# A nanobody against a cyclic nucleotide-binding protein from Intrasporangium

A threonine on one strand of the target stood out at this site, because the starting nanobody met it with both framework and CDR3 side chains and also hydrogen-bonded to its backbone. The target was a cyclic nucleotide-binding domain-containing protein from Intrasporangium sp. All structures and binding effects here were computed, not observed.

Target sequence: MTLRAFLRDDDLFSDVPDDLLDTIIERGSEQQVPSGRELVRQDQSGGGLHVLLDGSADVMINGKQVATLGPGDYFGEMSLIDKAPHSATVVSGPAGVKTFILSPATFQGLLDLSPHCDRVALKILTRRVRRLEEAARNTTA

Starting nanobody: DVQLQESGGGLVQAGGSLRLSCAASGSALTDYTVGWWRQAPGKEREFVARITPAGRKLLADSVKGRFTISIDSAENTLALQMNRLKPEDTAVYYCFARDVIQYWGQGTQVTVSS

Predicted structure:
């Protein structure tokens, strides 16, 4: 699957016009990360949005693995919205991981070019709200 | 919390089909990212397919066009239809559900003989 096709199938970018999507791809970057590397660290900020293209990554909260991310998953998306600390550490998996990265600075520049990037930001916020609602439902008494 | 139980694994000849099911209790699957990973002996775990709460499906390139993933929300079950099976598809298949925390089933063995 090409990067363009991959991002088009991703829920965050599905409404982005083709020319803007091509600009996002041009200004973002792909990275191959060997096994065992921290992609973001809990309680730190920054780093931008990471979309997993291949391989896996492990989500760690307070040193405990709580999830495994695969192709099509993303993390660090709140870096595009605010500078709040990450709630988890994300570590590349046993075979490494290939990611697409969109920095906060690059995203801010894209907002100045097109209101369609506002819809990406809204989708990020909507998914955050959904995750908080799911966490509240799963919290023990 | 959600509890997951796979079924439908077994032995099948190359070119054949199997349908895996993952029954969930405790919470609705439609509230989670749900899907399948597999692990062959001596190999790293491999992503197979997933569905997001928004209903977006993603399949690994190795199974795209052969496998189909779906949810039956009335039965609260996740399904993986596997067609044109190859010996390379031999693995233990694990269903998962994830919100913040990822929940796993116990796995079901799929063996494809030539």

Numbering runs sequentially along each chain, not by an antibody scheme. The threonine was target T68, and each variant was compared with the template, the best design up to that point.

## CDR2, CDR1 and the strand contact

The first substitution was A54E in CDR2, where alanine only grazed target D11. According to the structural model, it increased binding, and the variant became the template. The glutamate formed a salt bridge with target R130, which presumably outweighed its proximity to the like-charged D11.

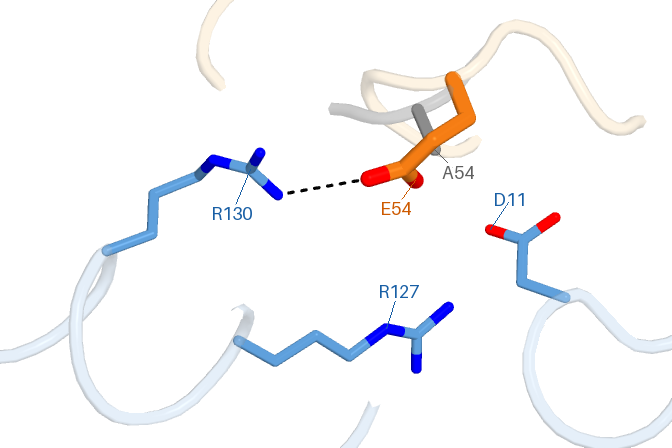
A54E is shown with the old side chain in gray, the new one in orange, and target D11, R127 and R130 in blue. Here and below, any dashes link polar atoms that lie close in one sampled model; the description keeps to bonds found in a majority of the models.

Q102L replaced a CDR3 glutamine that paired backbones with target V66, lay against A67 and T68, and hydrogen-bonded to the T68 backbone. The model suggested that this left affinity far lower than before, so the template stayed. No reliable pose emerged. Leucine has no side-chain amide, which may have been needed to secure the strand.

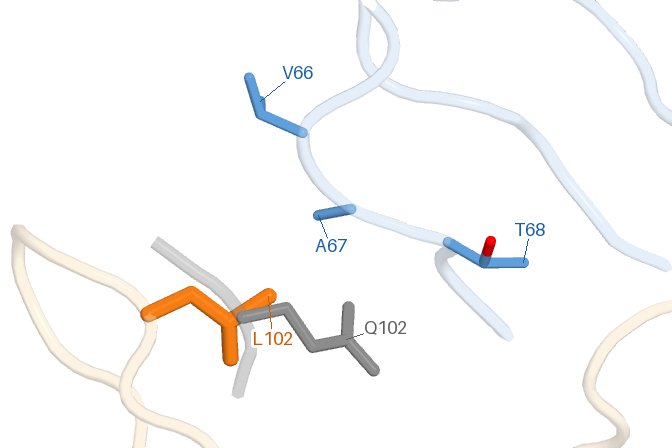
Q102L is shown beside target V66, A67 and T68.

D31S/R56Y changed a CDR1 aspartate that by now had no stable contact, and a CDR2 arginine that lay against target D11 in a salt bridge. With both applied, contact with the target was expected to strengthen, and both were kept. S31 met target E134, while Y56 stayed against D11. Binder Y32 gained a hydrogen bond to target N138, and binder E54 settled against target R127. Removing an acid near E134 may have helped, but neither substitution was tested alone.

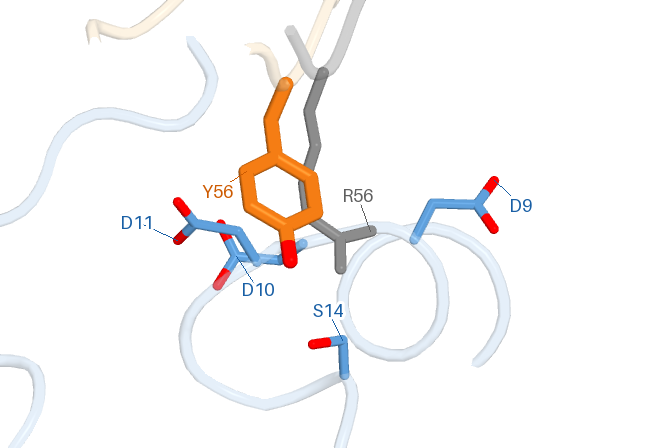
R56Y is shown with target D9, D10, D11 and S14.

Y56R/Q102Y restored arginine in place of the tyrosine on target D11 and replaced the glutamine bound along V66 to T68. According to the structural model, the pair greatly decreased binding, and it was dropped. The nanobody could not be placed with confidence. The resemblance to Q102L pointed to loss of the glutamine, although the reversion could have contributed.

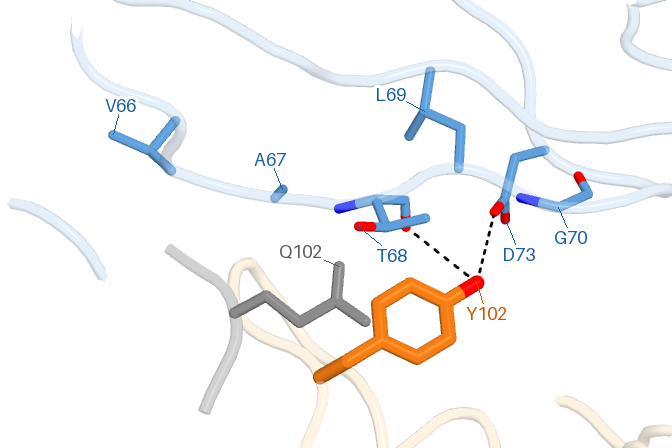
Q102Y is shown with target V66 through G70 and D73.

I101Y exchanged a CDR3 isoleucine that rested on target V66. The model suggested higher affinity than before, and the tyrosine joined the template. It too rested on V66, while binder R45 lost a hydrogen bond to target T68, so these contacts did not explain the gain.

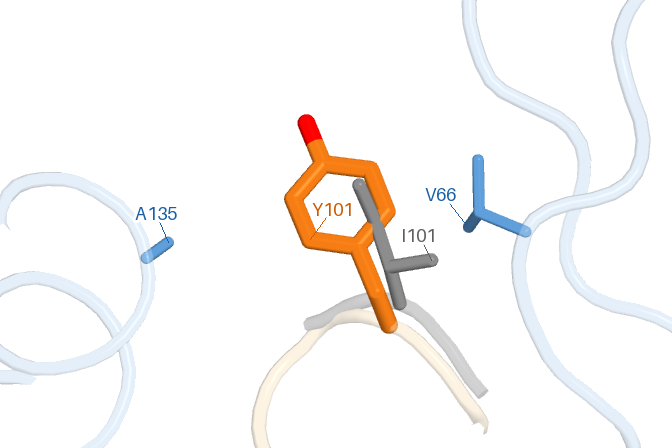
I101Y is shown near target V66 and A135.

Y56L replaced a tyrosine that, in this template, touched target D11 and S14 and hydrogen-bonded to S14. With leucine there, contact was expected to weaken, and Y56 was retained. Leucine reached D11 but not S14, suggesting that a longer side chain with a polar tip better suited this polar loop.

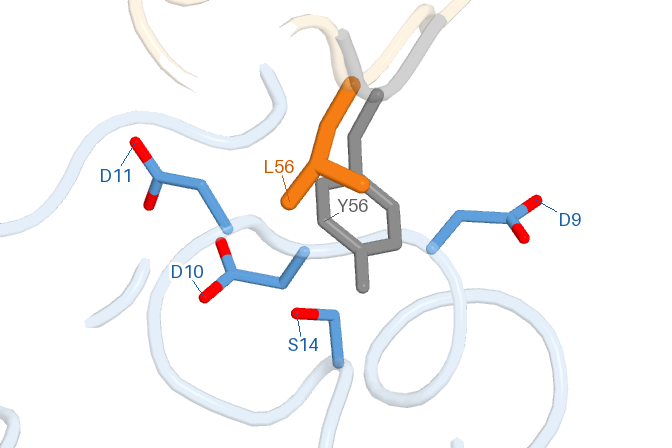
Y56L is shown alongside target D9, D10, D11 and S14.

S31N/T33R altered CDR1, where serine brushed target E134 and threonine had no lasting contact. According to the structural model, binding decreased sharply, and the variant was set aside. Yet N31 lay against E134, and R33 formed salt bridges with target D11 and D73 and a hydrogen bond to the G72 backbone. Binder R98, meanwhile, lost its hydrogen bond to the target T68 backbone. Since R98 also paired with D73, the new arginine may have competed with it, though the two substitutions were not separated.

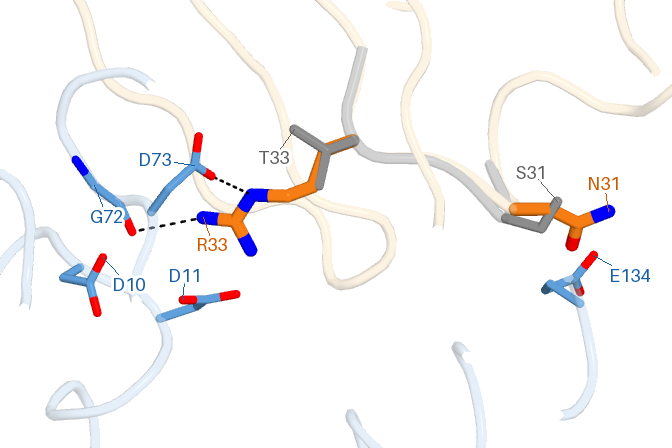
S31N/T33R is shown with target D10, D11, G72, D73 and E134.

E54P removed the glutamate near target D11, which by then formed salt bridges with target R127 and R130. The model suggested that affinity ended up lower, so E54 stayed. Proline only skimmed R127. Like the original alanine, it offered these arginines no countercharge, a likely reason both fell short of glutamate.

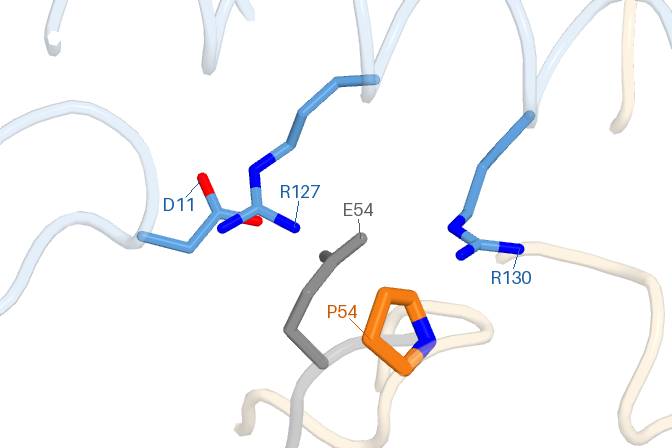
E54P is shown next to target D11, R127 and R130.

## The C-terminal helix and the loop at P71

S31N/Y32T changed two CDR1 residues in light contact with the target helix, serine at E134 and tyrosine at E134 and N138. With the pair applied, contact was expected to strengthen, and this became the template. Both new side chains sat against E134. Elsewhere, binder S27 hydrogen-bonded to E134, and binder V2 and V100 met target N138 and L132, respectively. A smaller residue at 32 may have let the helix seat more closely, but the credit belonged to the pair. The result also made T33R the likelier cause of the earlier loss.

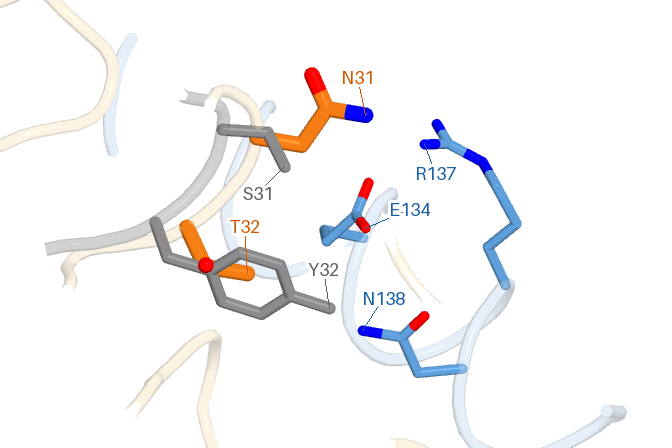
S31N/Y32T is shown with target E134, R137 and N138.

R50I replaced a CDR2 arginine that made only glancing contact with target P71 and G72. According to the structural model, it decreased binding severely, and the template was unchanged. There was no dependable pose, and the arginine's slight contacts did not account for so large an effect.

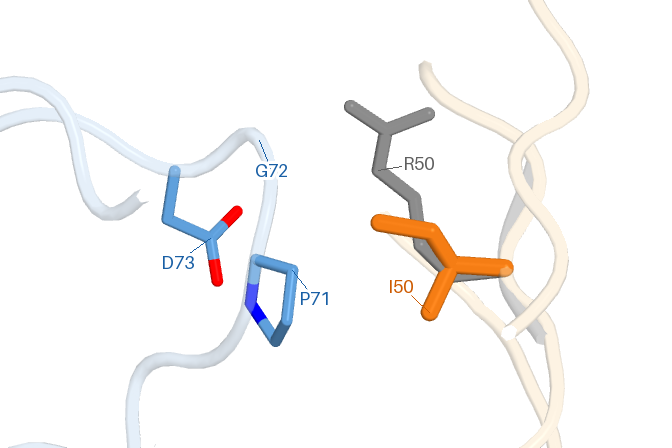
R50I, laid onto the earlier design's pose, is shown with target P71, G72 and D73.

Y101M replaced the CDR3 tyrosine, which now spanned target V66 on the strand and A135 and T139 on the helix. The model suggested much lower affinity, and the variant was discarded. Methionine kept only V66, and neighbouring binder V100 lost contact with target R131. A broad, rigid ring probably bridged strand and helix better than a flexible chain could.

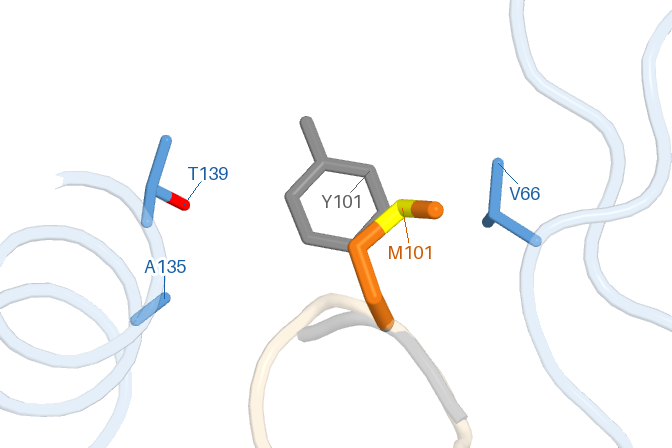
Y101M is shown among target V66, A135 and T139.

Y101L changed the same tyrosine between target V66, A135 and T139. With this substitution, contact was expected to weaken greatly, so Y101 remained. No convincing pose was found. Isoleucine, methionine and leucine had each trailed tyrosine, implying that hydrophobicity alone was not enough here.

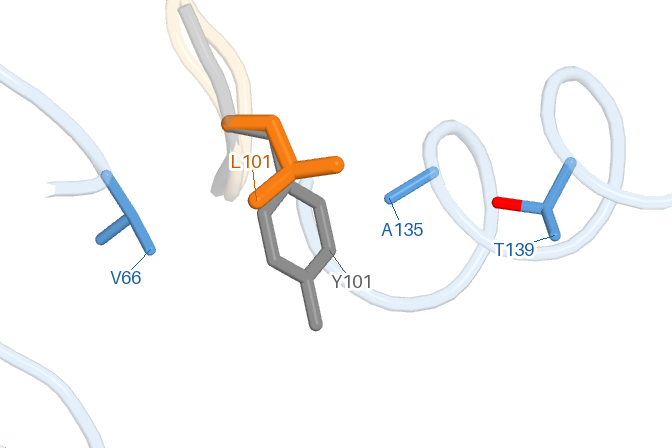
Y101L is shown with target V66, A135 and T139.

D99Y replaced a CDR3 aspartate that lay against target E134 and A135 and hydrogen-bonded to N138. According to the structural model, it markedly decreased binding and was not carried forward. The tyrosine touched and hydrogen-bonded to both E134 and N138, but binder V2, V100 and Y101 lost their respective contacts with target N138, R131 and A135. Its bulk seemed to have bought local bonds at the cost of the wider fit along the helix.

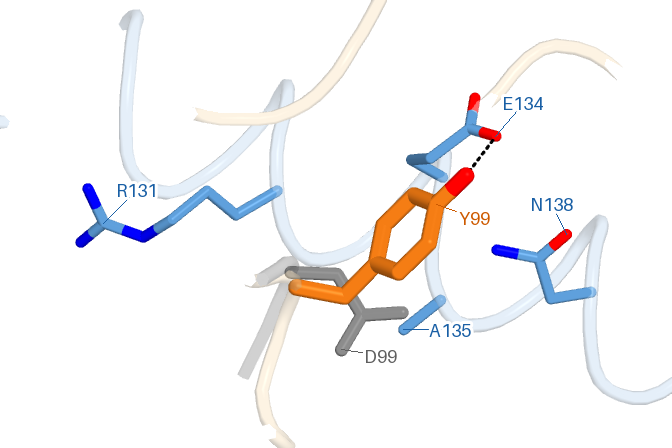
D99Y is shown beside target R131, E134, A135 and N138.

N31I/D99E changed the asparagine on target E134 together with the aspartate on E134, A135 and N138. The model suggested that affinity fell far below the template's, and neither was kept. I31 still touched E134, and E99 kept the bond to N138 but brought its negative charge close to E134. Binder S27 lost its hydrogen bond to E134, and binder V2 left N138. Charge repulsion was a plausible cause, as was the loss of polarity at 31.

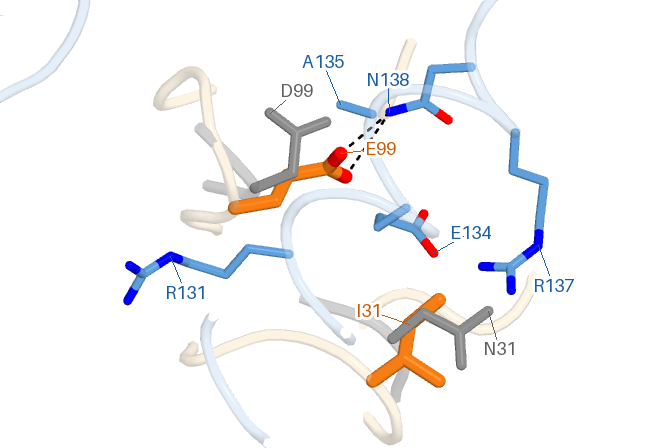
N31I/D99E is shown with target R131, E134, A135, R137 and N138.

R50M returned to the arginine at the fringe of target P71 and G72. With methionine in place, contact was expected to weaken drastically, and R50 stayed. Again the pose was uncertain. Neither a branched nor a long nonpolar side chain could stand in, so the arginine's charged group may have served a role that the direct contacts did not reveal.

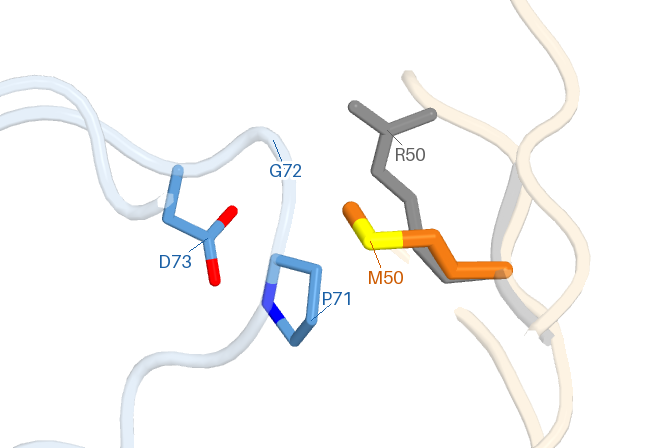
R50M, superimposed on the earlier design's pose, is shown with target P71, G72 and D73.

L58S/D99G changed a CDR2 leucine nestled against target F6 and P71, and the aspartate on target E134, A135 and N138. According to the structural model, binding decreased steeply, and the template stood. No trustworthy pose resulted. Lost hydrophobic contact, a lost hydrogen bond or a looser CDR3 could each have contributed.

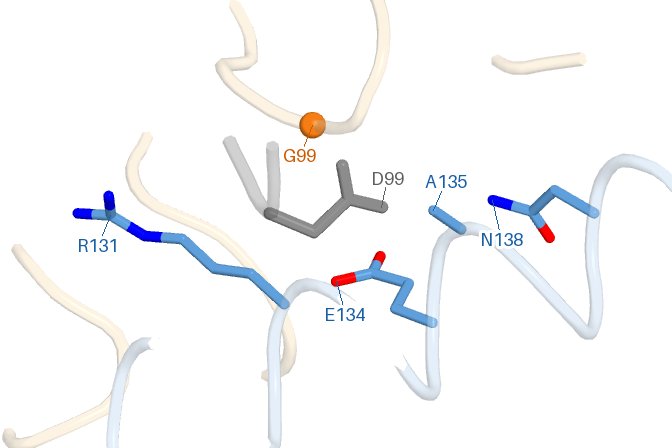
D99G is shown near target R131, E134, A135 and N138.

## The whole interface

The best design was the template established by S31N/Y32T, carrying D31N/Y32T/A54E/R56Y/I101Y relative to the start. It was predicted to bind far better than the starting nanobody, with moderate confidence in its interface.

Final nanobody: DVQLQESGGGLVQAGGSLRLSCAASGSALTNTTVGWWRQAPGKEREFVARITPEGYKLLADSVKGRFTISIDSAENTLALQMNRLKPEDTAVYYCFARDVYQYWGQGTQVTVSS

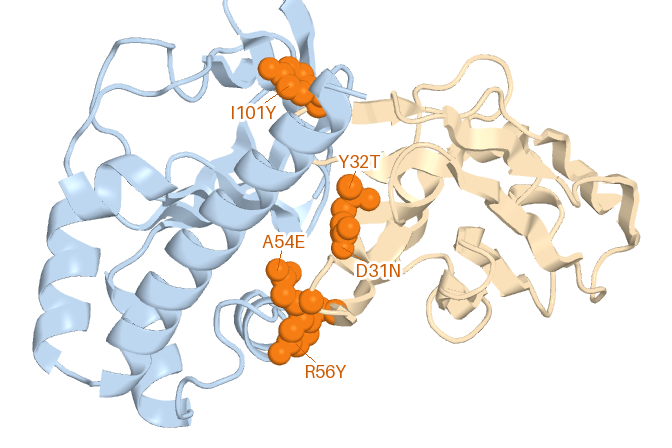
The final complex is shown with the target in pale blue, the binder in pale orange, and side chains that differ from the start as orange spheres.

Along the target strand, the predictions favored glutamine at binder position 102 for its hydrogen bonding, and tyrosine at 101 to reach across to the helix. Binder R98 paired with target D73, and framework W37 and F47 covered T68 and P71, though these three were never varied. Against the helix, they favored the short aspartate at 99 and the compact polar pair N31 and T32. In CDR2, they favored an acid at 54 facing the target arginines, tyrosine at 56, arginine at 50 and, less certainly, a hydrophobic residue at 58.

They disfavored replacing Q102, putting aliphatic side chains at 50 or 101, adding bulk at 99 and, probably, placing arginine at 33. New salt bridges and hydrogen bonds did not improve predicted binding in variants that also loosened CDR3's hold on the strand or helix.